# Mutating a minibinder against a glycine cleavage system H protein

The target was the glycine cleavage system H protein from an unclassified Spirochaetota bacterium, or possibly one domain of it. The site lay across several strands and their neighboring loops, where acidic side chains sit among valines and polar residues.

Target sequence: MERKFTKEHEWISCEKGVCTVGISNYAQKELGDVVYVSLTKDIGDKVNKGDDVAEIESVKSVSQIYAPVAGEVAEFNSIFEDESQSGAVNEDPYGKGWIFKLKISDEKELNDLLSEKDYEDYIKTL

Starting binder, 92 residues: GLEEIVEAIRELVEELRAVEGSEGARAVADYDEEDLRRYEREYLDRGIRSEEERRKARKQLRRIFERVARQLRIHGAANEEKIDRVRRMLDQ

The binder met this site with its second and third helices. Each mutant was made from the incumbent, the best design up to that point, and compared with it. All structures and binding outcomes here were computed, and none was measured.

## Glu4 to Arg and His75 to Arg

Binder Glu4, in helix 1, had no steady target contact. His75, in helix 3, hydrogen-bonded to the backbone of target Val59. The mutant ranked better and became the incumbent.

Arg75 kept that bond, and Arg4 made no steady contact. Binder Arg70 gained a salt bridge to target Glu83 and binder Gln71 a hydrogen bond to target Glu57, though some packing on the target's Val59–Lys60 loop was lost. Added positive charge may have suited the acidic target, but neither mutation was tested alone.

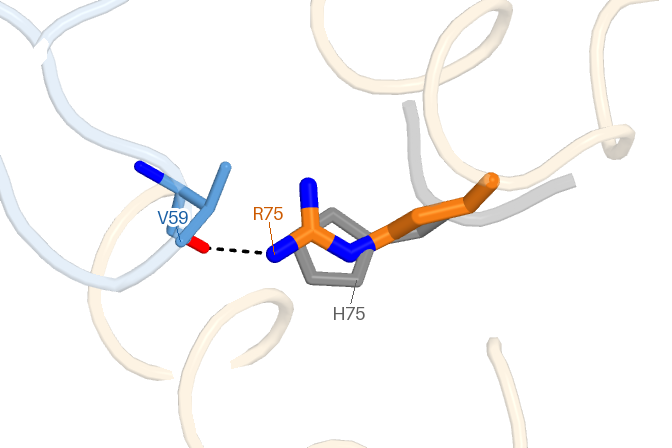
His75 to Arg beside target Val59, with the old side chain gray, the new one orange and target residues blue. In every panel, a dashed line is a polar contact in that particular model; the text goes by what most predictions agree on, which may be fewer bonds.

## Lys56 to Arg

Binder Lys56, in helix 3, only grazed target Asp42 and Asp45. Predicted affinity was higher with arginine, and this mutant became the incumbent. Arg56 formed salt bridges with both aspartates, probably because its longer reach and broad guanidinium group could engage both carboxylates.

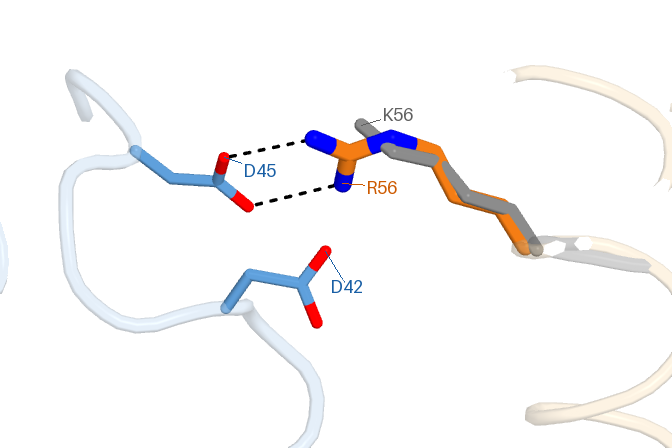
Lys56 to Arg with target Asp42 and Asp45.

## Arg67 to Ala

In helix 3, binder Arg67 made a salt bridge with target Glu55 and packed against target Glu57 and Val62. The mutant ranked far worse. Ala67 merely brushed Glu57, so the loss of both charge pairing and packing was the likely cause.

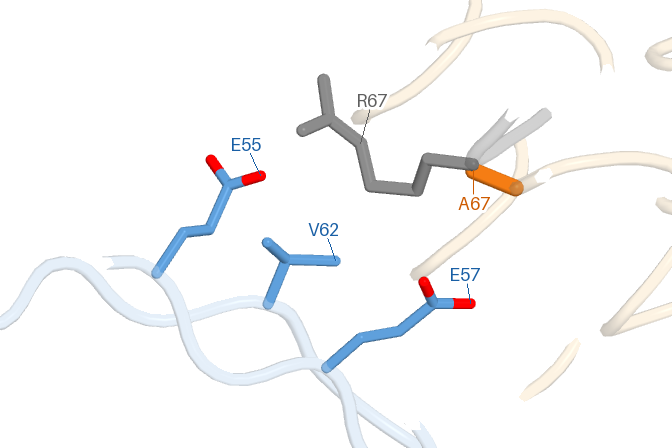
Arg67 to Ala with target Glu55, Glu57 and Val62.

## Arg38 to Tyr and Arg55 to Val

Binder Arg38, in helix 2, lightly touched target Gln64, while Arg55, in helix 3, paired with target Asp42. Predicted affinity fell sharply. Neither new residue held a steady contact, binder Arg56 lost its salt bridges, and binder Arg63 came off target Thr40. Disruption around Asp42 was a plausible cause, though the two mutations could not be separated.

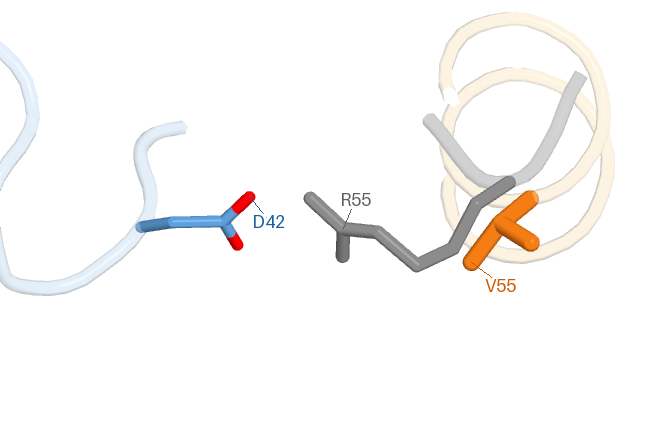
Arg55 to Val beside target Asp42.

## Gly24 to Ser and Asp35 to Gln

Both binder positions lay in helix 2. Gly24 skimmed target Val59 and Lys60, and Asp35 sat near the like charge of target Glu55. The ranking was essentially unchanged, and the incumbent stayed.

Ser24 packed on Lys60, Gln35 grazed target Glu55 and Gln64, and binder Arg38 gained a salt bridge with target Asp52. The contacts did not explain why these apparent gains brought no benefit.

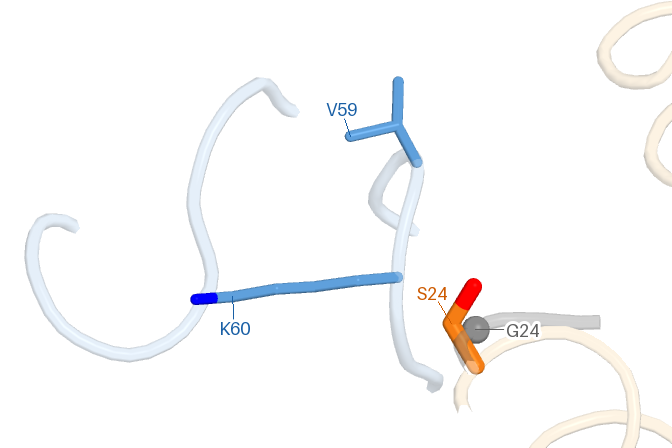
Gly24 to Ser with target Val59 and Lys60.

## Tyr31 to Val

From helix 2, binder Tyr31 hydrogen-bonded to target Glu55 and lay against Glu55, Val62 and Gln64. Valine ranked much worse. It kept only the Val62 contact, suggesting that the ring's reach, its hydroxyl or both were needed.

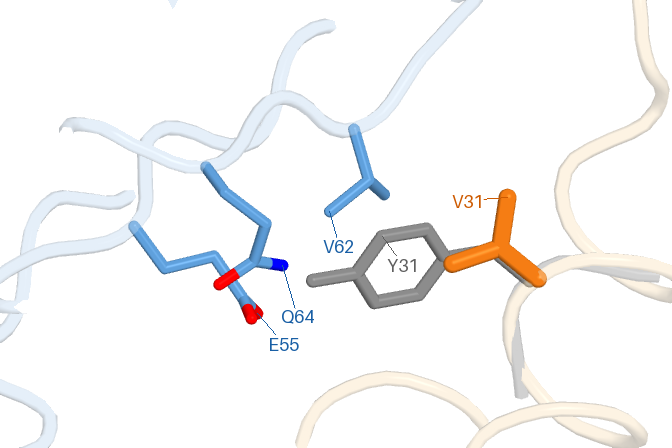
Tyr31 to Val with target Glu55, Val62 and Gln64.

## Arg56 to Asn

Binder Arg56 bridged target Asp42 and Asp45. The mutant had lower predicted affinity. Asn56 made no steady contact, and neighboring Arg55 lost its bridge to Asp42. Like the earlier lysine, asparagine seemed unable to match arginine's combination of reach and charge.

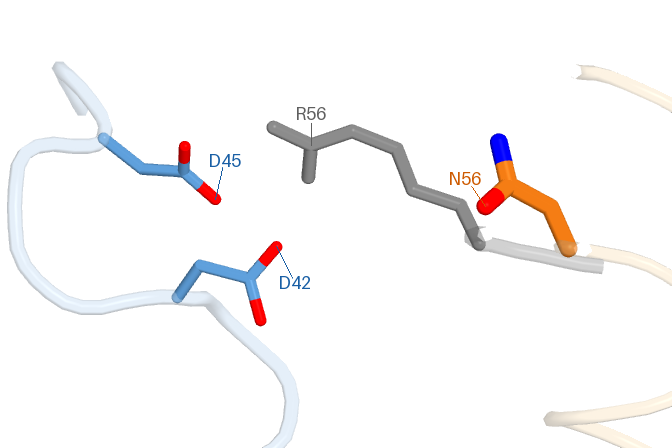
Arg56 to Asn with target Asp42 and Asp45.

## Arg55 to Lys and Arg67 to His

Binder Arg55 paired with target Asp42, and Arg67 paired with target Glu55 while resting on Glu57 and Val62. Together the mutations ranked far worse.

His67 kept the packing without the salt bridge, Lys55 had no steady contact, and binder Arg56 lost its bridges. Binder Glu23 newly packed on target Lys60, which apparently could not offset the lost charge pairs.

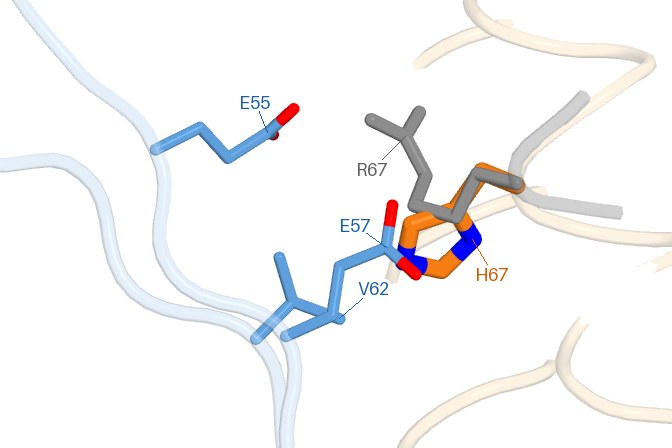
Arg67 to His with target Glu55, Glu57 and Val62.

## Ile74 to Lys

Binder Ile74, in helix 3, packed on target Val35. Predicted affinity was much lower with lysine. Lys74 still touched Val35 and binder Arg67 gained packing on target Glu55, but binder Gln71 lost its bond to the backbone of target Ser58. A flexible, charged side chain probably suited this hydrophobic spot poorly.

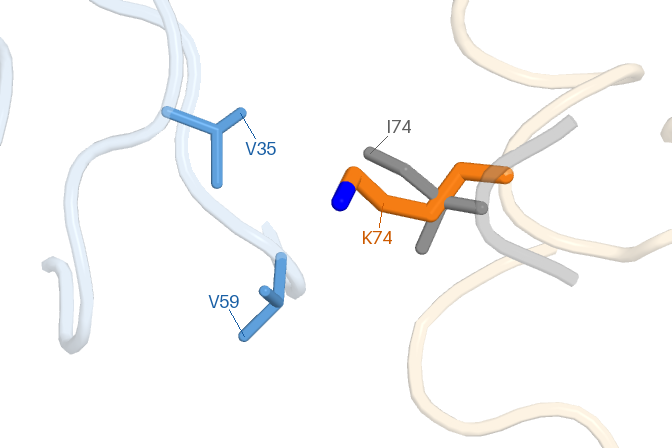
Ile74 to Lys with target Val35 and Val59.

## Arg67 to Ala and Gln71 to Lys

Binder Arg67 engaged target Glu55, Glu57 and Val62. One helical turn along, Gln71 packed on Glu57 and hydrogen-bonded to it and to the backbone of target Ser58. The mutant ranked far worse and could not be placed reliably on the target. Ala67 had been very costly alone, so the effect of Lys71 remained unknown.

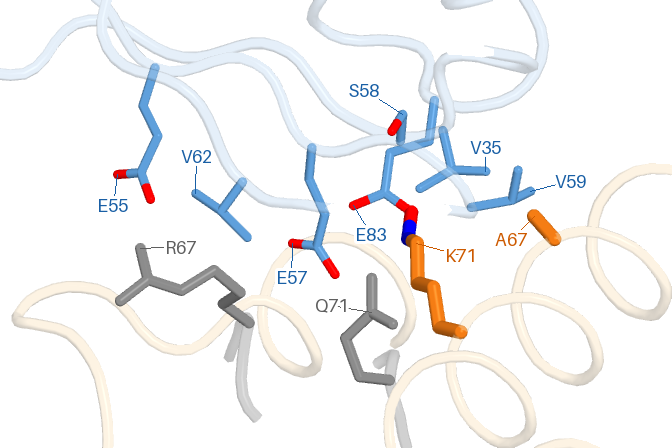
Gln71 to Lys and Arg67 to Ala with target residues including Glu55, Glu57, Ser58 and Val62.

## Arg70 to Met and Ile74 to Gln

In helix 3, binder Arg70 lay against target Tyr36 and paired with Glu57 and Glu83, while Ile74 touched target Val35. Predicted affinity dropped steeply, and the binding pose was uncertain. Losing the charge at 70, making 74 polar, or both could have been responsible.

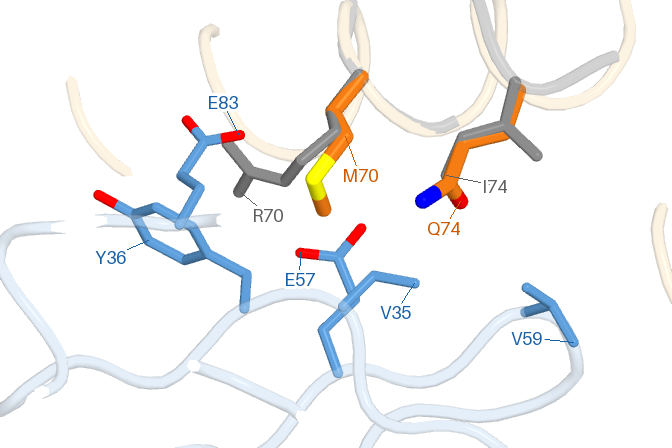
Arg70 to Met and Ile74 to Gln, overlaid on the incumbent's pose, with target Val35, Tyr36, Glu57, Val59 and Glu83.

## Arg63 to Lys

Binder Arg63, in helix 3, packed on target Thr40 and formed a salt bridge with target Glu55. Lysine ranked worse. It kept the bridge but lost the Thr40 packing, and the contacts of binder Val28 and Tyr31 shifted. Charge alone appeared insufficient, with arginine's shape likely contributing too.

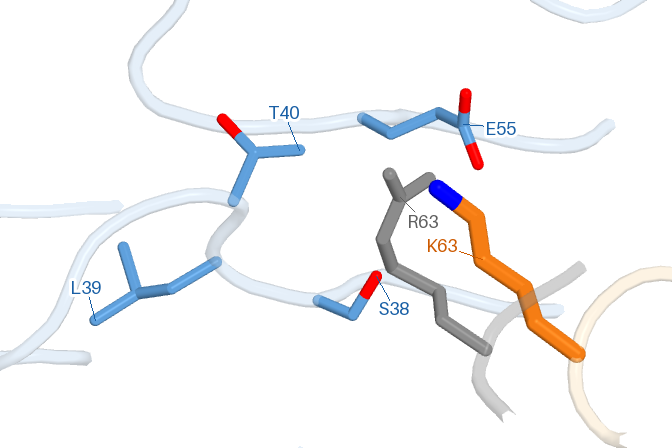
Arg63 to Lys with target Ser38, Leu39, Thr40 and Glu55.

## Asp32 to Ser and Asp35 to Met

In helix 2, binder Asp32 had no steady contact, and Asp35 lay close to the negative charge of target Glu55. Predicted affinity rose, making this mutant the incumbent.

Ser32 made no steady contact, Met35 only brushed target Glu55 and Gln64, and binder Arg67 lost its packing on target Val62. Reduced repulsion may have helped. However, the earlier Gln35 mutant had also removed the charge at 35 without a gain, so the benefit could not be assigned to either mutation.

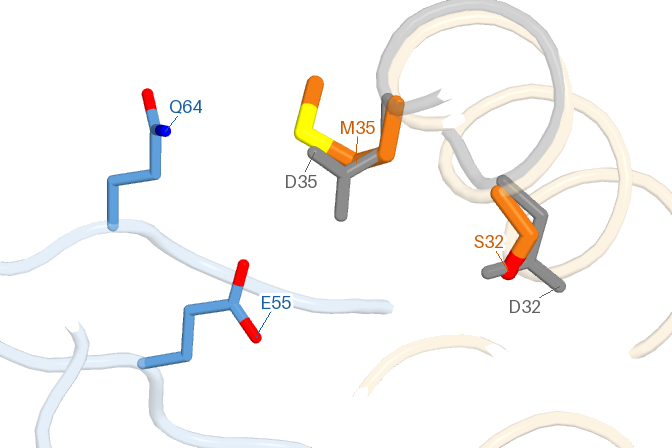
Asp35 to Met and Asp32 to Ser with target Glu55 and Gln64.

## Arg63 to Tyr

Binder Arg63 still rested on target Thr40 and paired with target Glu55. This mutant ranked far below the incumbent. Tyr63 hydrogen-bonded to target Ser38 and Glu55 and packed on the latter, while binder Arg55 lost its bridge to target Asp42 and binder Tyr31 left target Gln64. Neutral hydrogen bonds seemed a poor substitute for arginine's charge and fit.

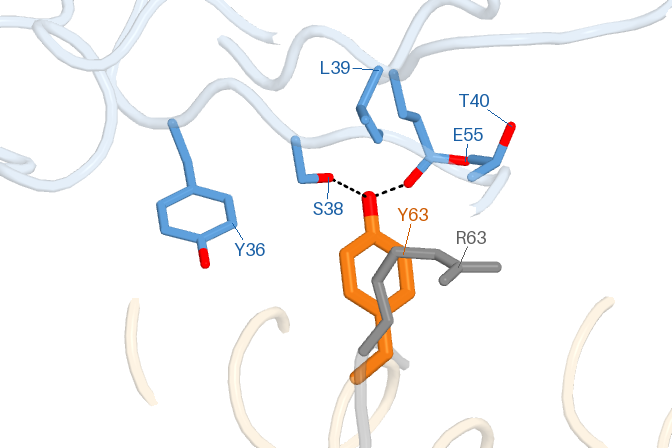
Arg63 to Tyr with target Tyr36, Ser38, Leu39, Thr40 and Glu55.

## Arg55 to Tyr and Arg67 to Tyr

These binder arginines paired with target Asp42 and Glu55, respectively, and Arg67 also packed on target Glu57. Predicted affinity was far lower, and no dependable pose emerged. Aromatic bulk presumably could not replace positive charge, though each position's share was unresolved.

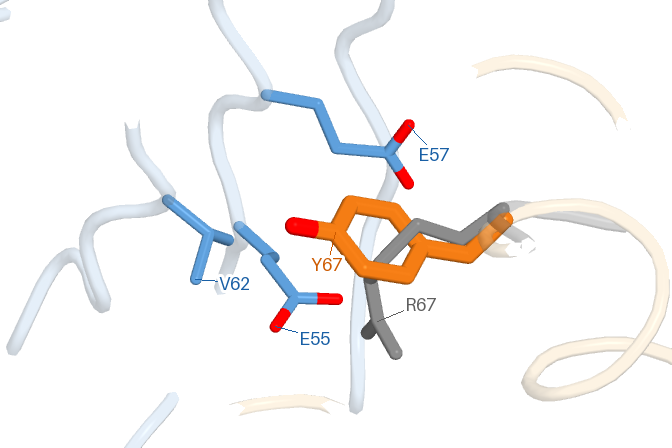
Arg67 to Tyr with target Glu55, Glu57 and Val62.

## Arg70 to Val

Binder Arg70 lay on target Tyr36 and made a salt bridge with target Glu57. Valine ranked much worse and left the pose uncertain. Being short and neutral, it could probably preserve neither interaction. This single mutation established that position 70 mattered to the prediction in its own right.

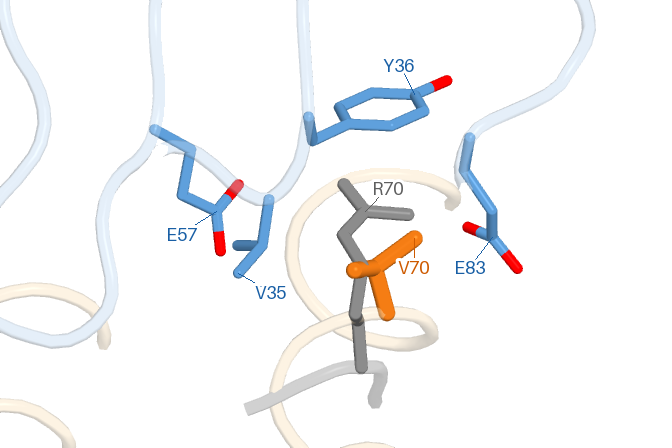
Arg70 to Val with target Val35, Tyr36, Glu57 and Glu83.

## Ala27 to Leu and Ile74 to Arg

Binder Ala27, in helix 2, grazed target Lys60, and Ile74 now packed on both target Val35 and Val59. A large drop in predicted affinity followed. Leu27 still only grazed Lys60, while Arg74 kept Val35 but lost Val59. Given the lysine result, charge at 74 was the likelier cause, although Leu27 was not tested separately.

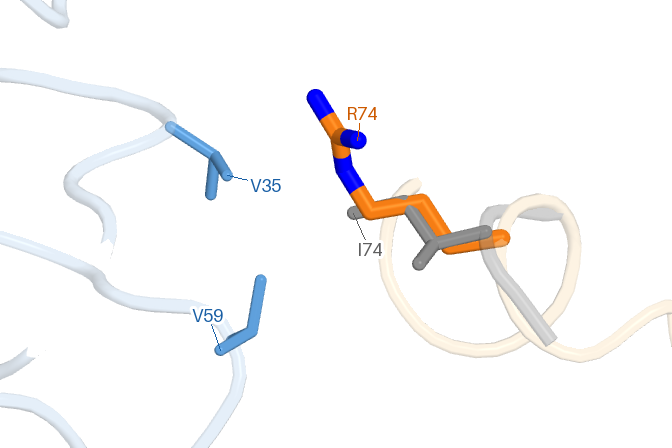
Ile74 to Arg with target Val35 and Val59.

## Arg38 to Val and Arg67 to Asn

Binder Arg38 made only glancing contact with target Gln64, whereas Arg67 paired with target Glu55 and lay against Glu57. The mutant ranked far worse, with no trustworthy pose. Losing Arg67 could plausibly account for this, as the single alanine mutant suggested, but Val38 may have contributed.

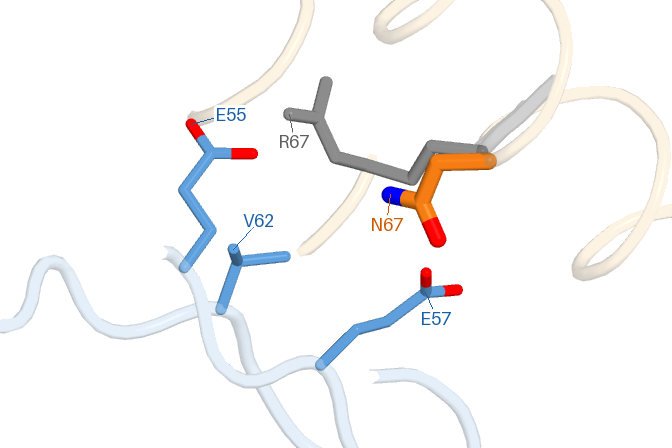
Arg67 to Asn, overlaid on the incumbent's pose, with target Glu55, Glu57 and Val62.

## The final design

The best design carried Glu4 to Arg, Asp32 to Ser, Asp35 to Met, Lys56 to Arg and His75 to Arg. It ranked far better than the start, and its interface was predicted with confidence.

Final binder: GLERIVEAIRELVEELRAVEGSEGARAVADYSEEMLRRYEREYLDRGIRSEEERRRARKQLRRIFERVARQLRIRGAANEEKIDRVRRMLDQ

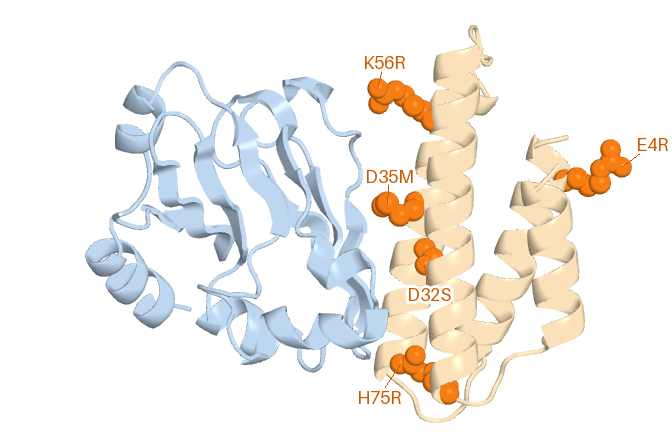
The final complex, with the target pale blue, the binder pale orange and side chains that differ from the start as orange spheres.

## What this target wants from a binder

The predictions favored a row of arginines along binder helix 3, facing the target's carboxylates. Single mutations supported Arg56 at target Asp42 and Asp45, Arg63 at Glu55 and Thr40, Arg67 at Glu55 and Glu57, and Arg70 at Glu57 and Tyr36. Binder Arg55 and Lys59 also paired with target Asp42, while binder Gln71 and Arg75 hydrogen-bonded to the target backbone at Ser58 and Val59, but none of these was tested alone.

Beside the charged row, the predictions favored hydrophobic binder Ile74 against target Val35 and Val59, and binder Tyr31 reaching across target Glu55, Val62 and Gln64. Neutral Ser32 and Met35 in the binder were favored as a pair.

The changes to avoid, by these predictions, were shortening or neutralizing the interface arginines, using lysine at 56 or 63, shrinking Tyr31, and putting positive charge at 74, even against so acidic a target.